# Minibinder design against a PadR family regulator

The target was a PadR family transcriptional regulator from Thermoprotei.

Target sequence: MTLREEPPLRRLKKKTGVECLWIYILAYLKSRDRYPYEIIHIIREKHGFDPGLVLPYVVFKKLEKANYVVSKTIGNRKYYSITDKGRRLLEDGLKYLEELVNSLKEAD

Starting binder: SEERKEELVRYLKRQIAILERILARLEAKRDPEFIASIDLFIEQIIADVVQKKFDAEDRGELTDELKALFAKAKRLLNEIDKLMQ

Predicted structure:
């Protein structure tokens, strides 16, 4: 934690960060299979927030149950792979965010 | 079943005892070699605890005792992870 932010911005970052983990997870599975603890470290490093230890595993399980990802044990780690359904969800999510940002920038 | 719920209680108590010993060791001394040696084990416990909670929820088997044990395991894992960073 570095500097305190204005409360509305802090809430926005929470709502688009830790409360929206599925999009980060799918994004980092797009290029290769990964295990959850690896993705937790990536999120901390690249996006500057701590998703916690347990919540990401719960989100992985929910994504798997809905067939957005599948898992396979390699060695002693459970790796996840994004499915075609997961790729479409990621693409839809990114498109939604892009359109939202553009719309708000164009607001009169 | 009652037997499955009792086995889960025993499993969680055993994991909690192990996690408590790991936490105590990390609190006494932050040892990078020890941290490296437990990384995979901690990841496996997190994954297993989450899976077991999810399975128990699906079966409608989360008693108040199990909820408390899962919460305690979660708190210990969070503390350990913080010290491993």
């Amino acid at each position: 934690m570095t500097l305190r932010e204005e409360p509305p911005l802090r809430r926005l970052k929470k709502k688009t960060g830790v409360e929206c983990l599925w999009i980060y997870i799918l994004a980092y599975l797009k290029s290769r299979d990964r295990y959850p603890y690896e993705i937790i470290h990536i999120i901390r490093e690249k996006h500057g927030f701590d998703p916690g230890l347990v919540l990401p595993y719960v989100v992985f399980k929910k994504l798997e149950k809905a067939n957005y990802v599948v898992s396979k044990t390699i060695g002693n780690r459970k790796y996840y792979s994004i499915t075609d359904k997961g790729r479409r969800l990621l693409e839809d999510g990114l498109k939604y965010l892009e359109e939202l940002v553009n719309s708000l920038k164009e607001a009169d | 079943s009652e037997e499955r719920k009792e086995e889960l209680v025993r499993y969680l108590k055993r994991q909690i005892a192990i996690l408590e010993r790991i936490l105590a060791r990390l609190e006494a001394k932050r040892d990078p070699e020890f941290i490296a040696s437990i990384d995979l084990f901690i990841e496996q416990i997190i994954a297993d605890v989450v899976q077991k909670k999810f399975d128990a929820e699906d079966r409608g088997e989360l008693t108040d005792e199990l909820k408390a044990l899962f919460a305690k395991a979660k708190r210990l894992l969070n503390e350990i992870d913080k010290l491993m960073q």

All structures and binding outcomes here were computed, and none was checked by experiment.

Round 1. After A47S and D58E, both in helix 2, the binder's predicted affinity was level with that of the parent, the best design so far. S47 lay against target Y57 as alanine had, and the longer E58 reached a salt bridge with target K65. Binder Q44 lost its hydrogen bond to the backbone of target N76, among other shifts that may have offset the gain. The parent stayed.

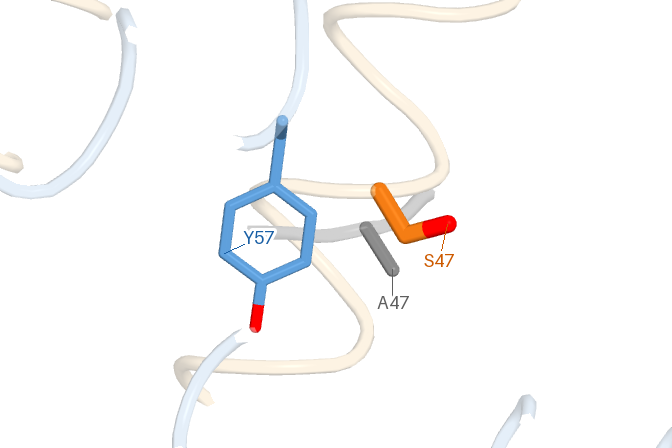
A47S beside target Y57, with the old side chain gray, the new one orange and target residues blue. Throughout, dashed lines are the polar contacts of just the one model drawn; only those that persist from model to model count as bonds in the text.

Round 2. Carrying D39I, K74Q, M84R and Q85W, the modelled complex appeared as stable as the parent's, and the swaps were dropped. Near the binder's C-terminus, R84 hydrogen-bonded to target Y37 and W85 to target D50, while Q74 still rested on target V54. However, I39 gave up a salt bridge to target R77, and R84 put a positive charge near target R44. Gains and costs probably cancelled.

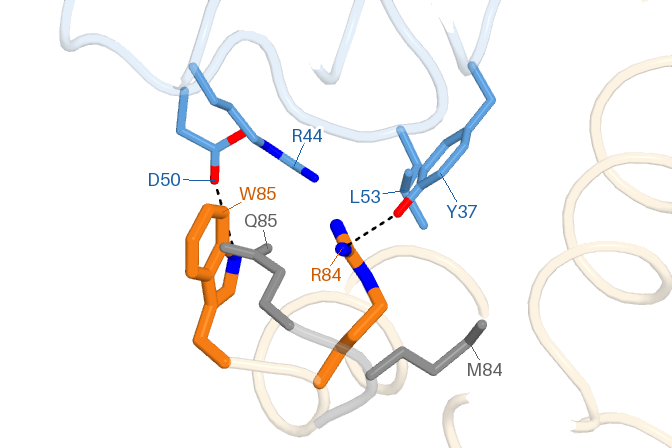
M84R and Q85W with target Y37, R44, D50 and L53.

Round 3. With D81V and Q85A in place, the parent was predicted to be by far the better binder. The variant had no reliable placement on the target. Binder D81, in helix 3, had formed a salt bridge with target R44 and a hydrogen bond with target Y37, neither of which a valine side chain can make. Alanine also shortened the binder's last residue, which had leaned on target R44.

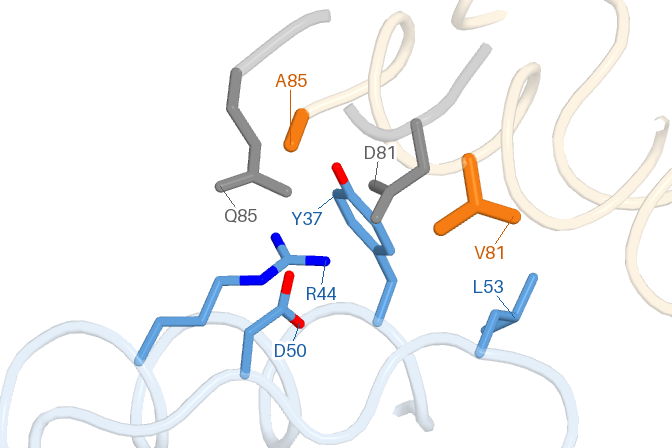
D81V and Q85A with target Y37, R44, D50 and L53.

Round 4. After D39E, E43I, A47V and L77K, predicted affinity fell far below the parent's, and the binding mode was uncertain. Binder E43 had lain on target Y37 and hydrogen-bonded to target Y57, so isoleucine may have left that site without a polar partner. Valine added bulk beside target Y57, and lysine brought charge near the nonpolar target L53. No single swap could be blamed.

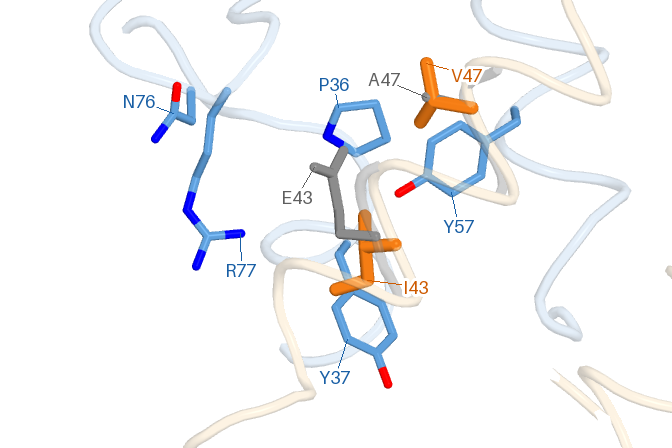
E43I and A47V with target Y37, Y57, N76 and R77.

Round 5. Carrying Q44H, I46M, D81V and M84Y, the modelled complex appeared far less stable than the parent's and had no dependable geometry. Binder Q44 had bonded to the backbone of target N76, and binder I46 had packed against target L53 and Y57. D81V was shared with round 3, which made the lost aspartate a suspect.

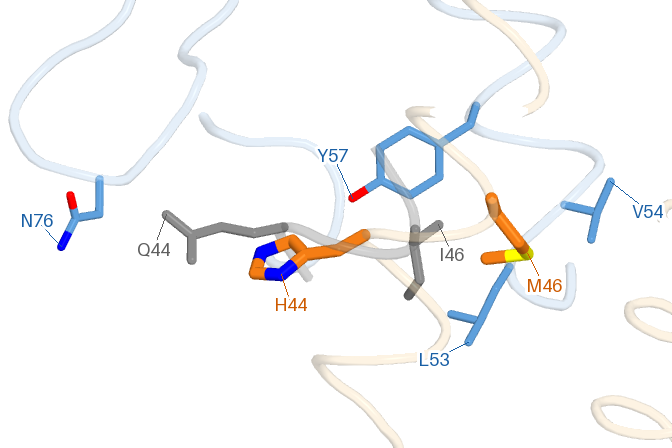
I46M and Q44H with target L53, V54, Y57 and N76.

Round 6. With E43K, A47R, N78D and D81S, the variant was predicted to trail the parent by a wide margin, and it could not be placed with confidence. K43 and R47 added long, positive side chains near target R77 and K78, inviting repulsion and crowding. Serine at binder position 81 also removed the charge that had paired with target R44.

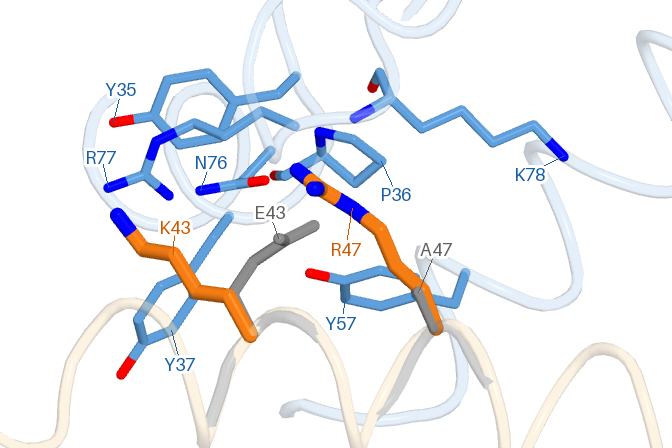
E43K and A47R with target Y37, Y57, R77 and K78.

Round 7. After E43Y and V50N, the binder showed a loss in predicted affinity, with its position on the target unresolved. Binder V50 had packed against target Y57 and V58, a nonpolar patch probably ill suited to asparagine. Tyrosine may also have been too bulky for the space beside target Y37 and Y57.

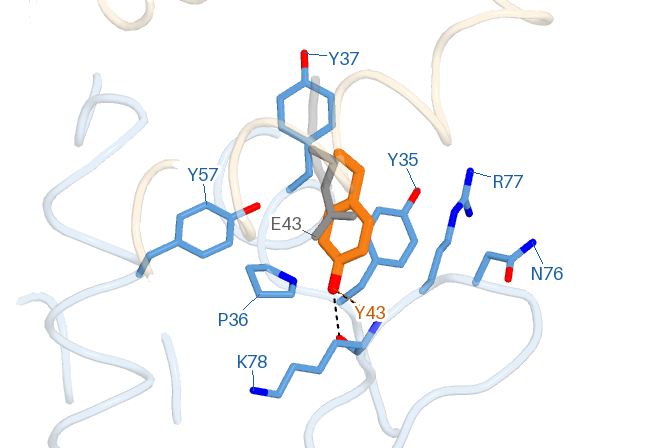
E43Y with target Y35, Y37, Y57 and R77.

Round 8. Carrying D39N, L40F, V50R and D81P, the modelled complex appeared much less stable than the parent's and lacked a trustworthy arrangement. The swaps removed the acids that had paired with target R77 and R44, and put arginine on the nonpolar patch near target K61. Proline could also have distorted the end of binder helix 3.

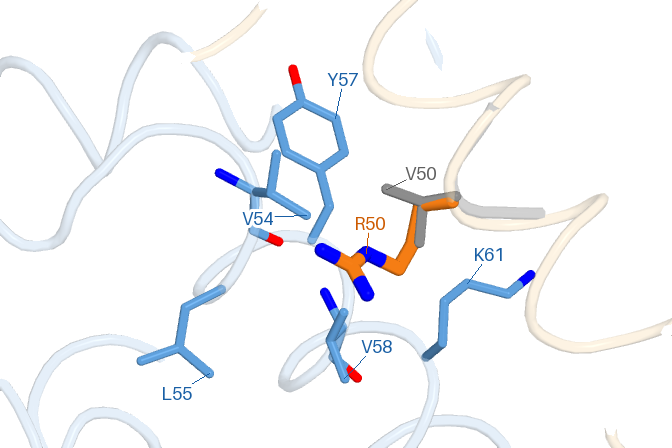
V50R with target V54, Y57, V58 and K61.

Round 9. With E43Y and D81E, the parent remained much the stronger predicted binder, and no clear binding mode emerged. Glutamate kept the charge of binder D81 but lengthened its reach toward target R44. The loss exceeded that of round 7, which shared E43Y, hinting that length mattered at position 81 as well as charge.

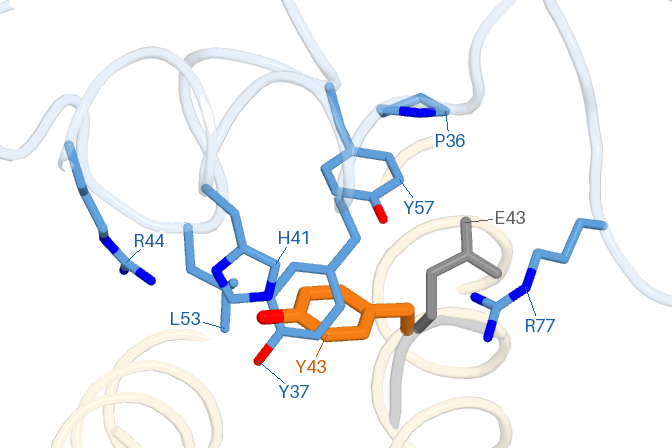
E43Y with target Y37, Y57 and R77.

Round 10. After Q44N and Q51M, predicted affinity was on a par with the parent's, and neither swap was kept. The shorter binder N44 only grazed target N76, and M51 packed against target K61 where glutamine had hydrogen-bonded. Neither original hydrogen bond seemed essential.

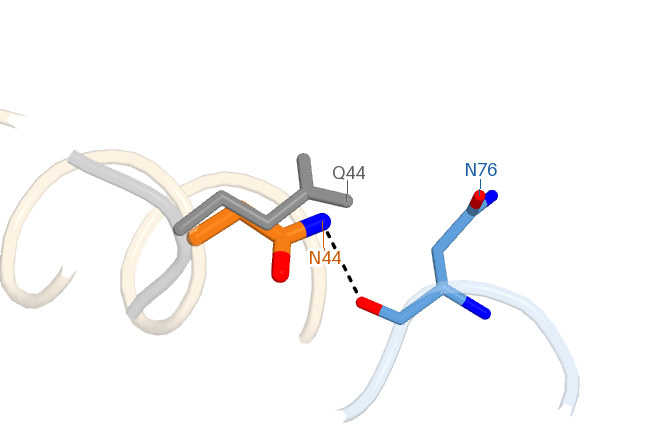
Q44N beside target N76.

Round 11. Carrying L40Y, Q51M, L77I and D81N, the modelled complex appeared far less stable than the parent's, and its geometry was unreliable. Q51M had been tolerated in round 10, which pointed to the other swaps. Tyrosine added bulk against target N76 and R77, while asparagine kept the shape of binder D81 without the charge for target R44.

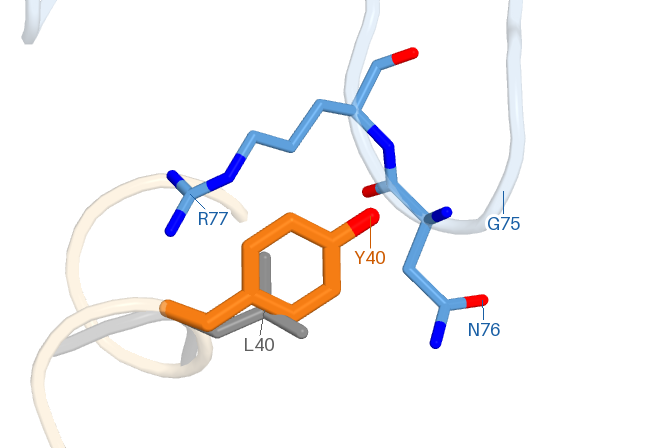
L40Y with target G75, N76 and R77.

Round 12. With E43Q and K74A, the variant was predicted to outperform the parent by a wide margin, and it became the new parent. Q43 still lay on target Y37 but hydrogen-bonded to target R77 instead of Y57, while binder D39 lost its salt bridge to that arginine. A74 kept contact with target V54. Along helix 2, binder I46, V50 and F54 gained packing on target V54, K61 and K62, respectively. A neutral amide and a smaller side chain may have let the helices settle closer, though their effects were not separated.

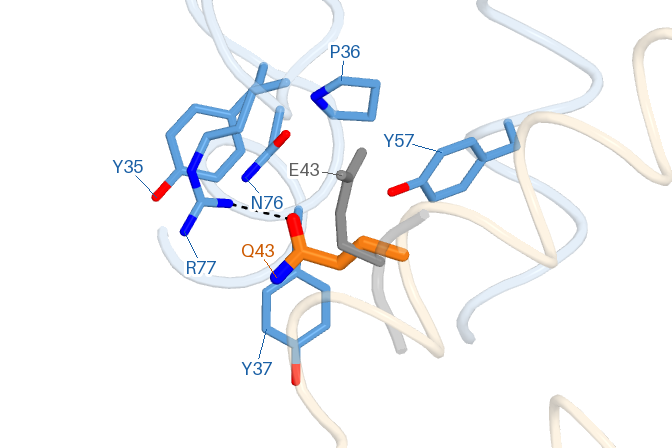
E43Q with target Y37, Y57, N76 and R77.

Round 13. After I46V and D58E, the binder showed a gain in predicted affinity, and both swaps were carried forward. V46 touched target L53, V54 and Y57, as isoleucine had. E58 kept a salt bridge to target K65 that aspartate already made in this parent, and binder L40 lost contact with target R77. These contacts did not explain the gain.

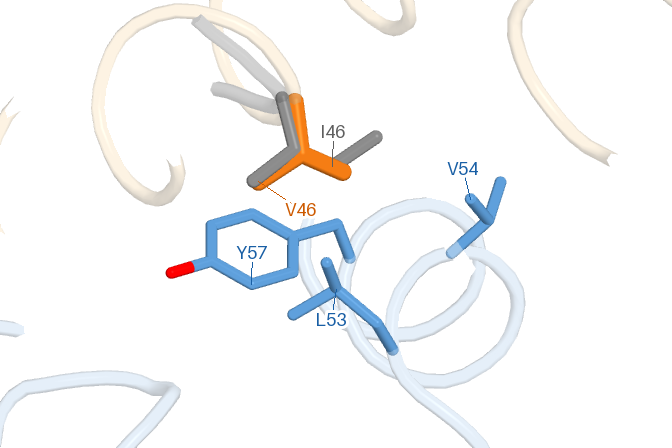
I46V with target L53, V54 and Y57.

Round 14. Carrying D81Y and Q85Y, the modelled complex appeared less stable than the parent's. Y81 spread across target Y37, I40, D50, G52 and L53 and hydrogen-bonded to target D50, replacing an acid that had sat close to that like charge. But the salt bridge to target R44 was gone, as was the bond from binder position 85 to target D50. Broader packing apparently did not make up for them.

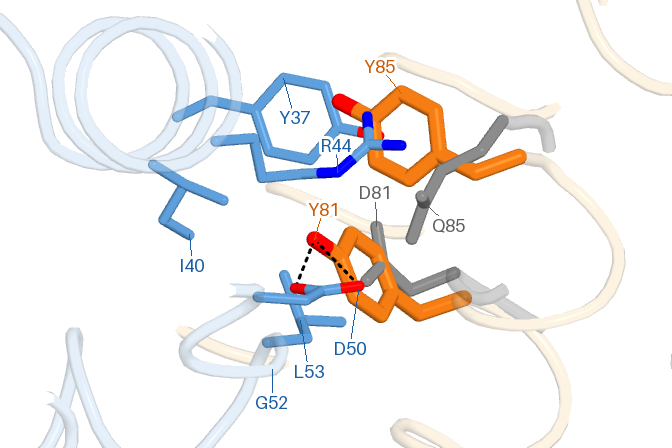
D81Y and Q85Y with target Y37, R44, D50 and L53.

Round 15. With L40Q and A47S, the variant matched the parent in predicted binding and was set aside. Q40 only brushed target N76 and R77, where leucine had packed on N76, and S47 kept the contact with target Y57. The leucine's packing seemed to contribute little.

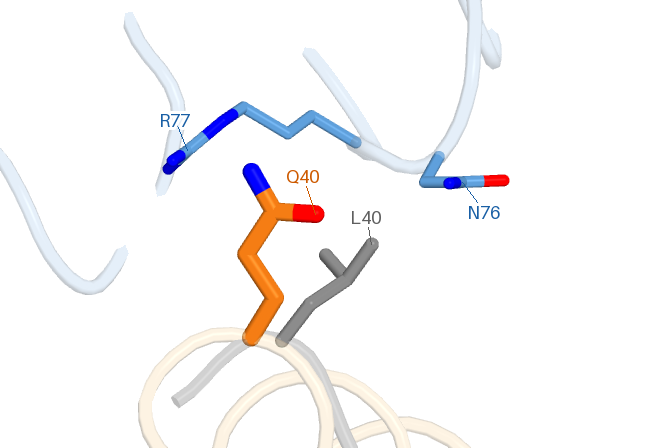
L40Q with target N76 and R77.

Round 16. After E2N, D39R, A47S and Q51D, predicted affinity rose above the parent's, and all four swaps were carried forward. D51 replaced a hydrogen bond to target K61 with salt bridges to target K61 and K78, and binder E58 gained packing on target K65. S47 stayed on target Y57, while N2, in helix 1, and R39 made no lasting contact. An acid suited the lysines chemically, but its share of the gain was not isolated.

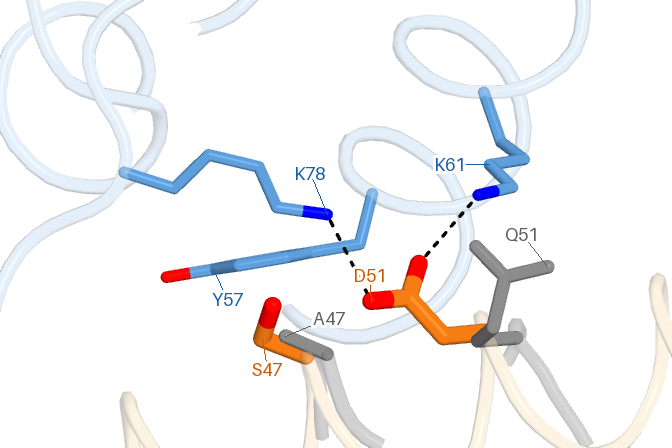
Q51D and A47S with target Y57, K61 and K78.

Round 17. Carrying L40S and D51A, the modelled complex appeared about as stable as the parent's, and the parent stayed. S40 largely withdrew from target N76 and R77, and A51 lost the salt bridges to target K61 and K78. Those bridges therefore seemed dispensable, which weakened them as an explanation for round 16.

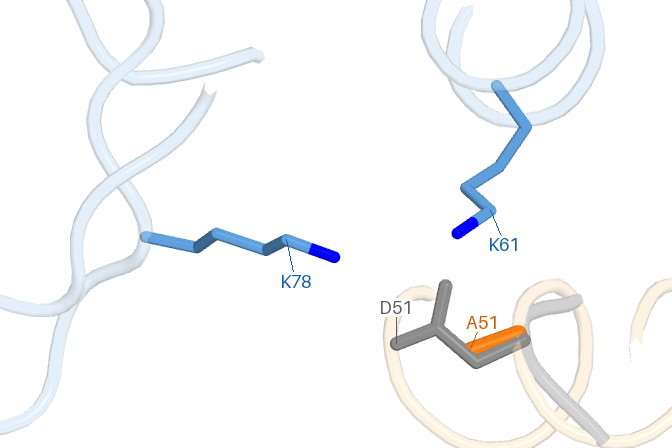
D51A with target K61 and K78.

Round 18. With Q43M, V46T, S47G and D81Q, the parent was the better predicted binder. M43 stayed on target Y37 but lost the hydrogen bond to target R77, and Q81 stayed on target L53 without the salt bridge to target R44. G47 had little contact with target Y57, whereas T46 kept valine's contacts. The lost polar links and thinner packing were all plausible causes.

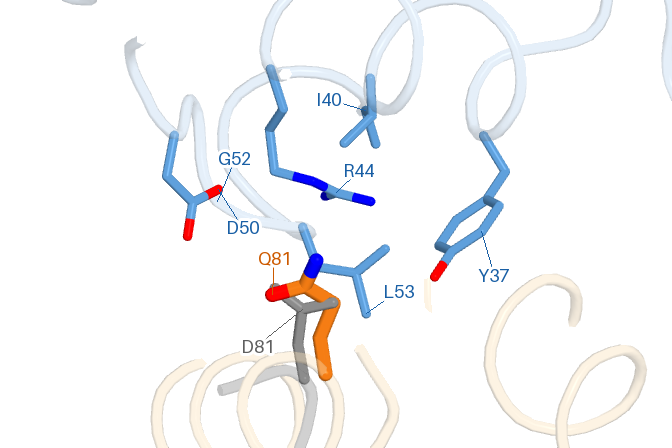
D81Q with target Y37, R44, D50 and L53.

Round 19. After V46T and A74G, predicted affinity was essentially unchanged, and the parent was retained. Threonine, shaped much like valine, still packed on target L53, V54 and Y57, while G74 scarcely reached target V54. This suggested that V46T was not the main cause of the loss in round 18.

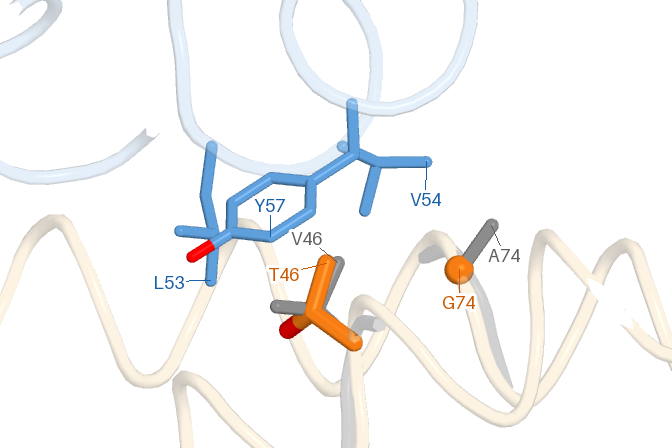
V46T and A74G with target L53, V54 and Y57.

The best design came from round 16 and carried E2N, D39R, E43Q, I46V, A47S, Q51D, D58E and K74A. It had a confidently modelled interface and was predicted to bind far better than the starting binder.

Final binder: SNERKEELVRYLKRQIAILERILARLEAKRDPEFIASIRLFIQQIVSDVVDKKFDAEERGELTDELKALFAKAARLLNEIDKLMQ

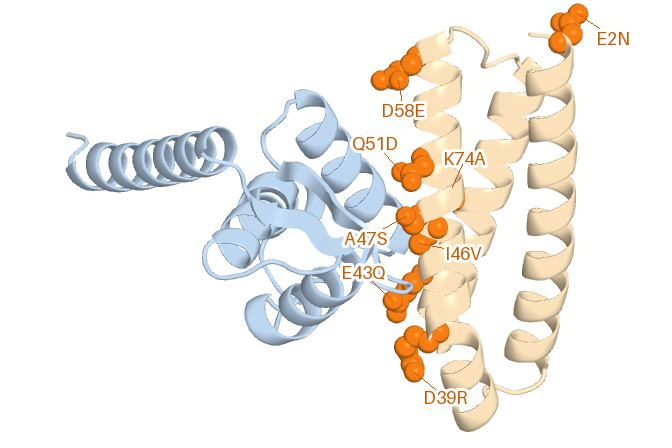
The whole final complex, with the target pale blue, the binder pale orange and the side chains that differ from the start as orange spheres.

The predictions favored a binder that covered target L53, V54, Y57 and V58 with compact side chains: valine or threonine at position 46, alanine or serine at 47, valine at 50, and alanine or glycine at 74. Binder F54 extended this packing toward target K61, K62 and K65, and binder N78 bonded to the backbone of target L53 and V54, though neither position was tested alone.

Among polar contacts, the predictions favored aspartate at binder position 81, facing target R44, and glutamine at 43, between target Y37 and R77. Every variant that replaced D81 fared worse, although each carried other swaps too. Acids at binder positions 51 and 58 complemented the target's lysines, but the one at 51 appeared optional, and position 40 tolerated smaller or polar residues. The changes to avoid, judging from combined swaps, were replacing D81, putting bulky, nonpolar or positive residues at 43, enlarging 47 beyond serine, and placing polar or charged residues at 50.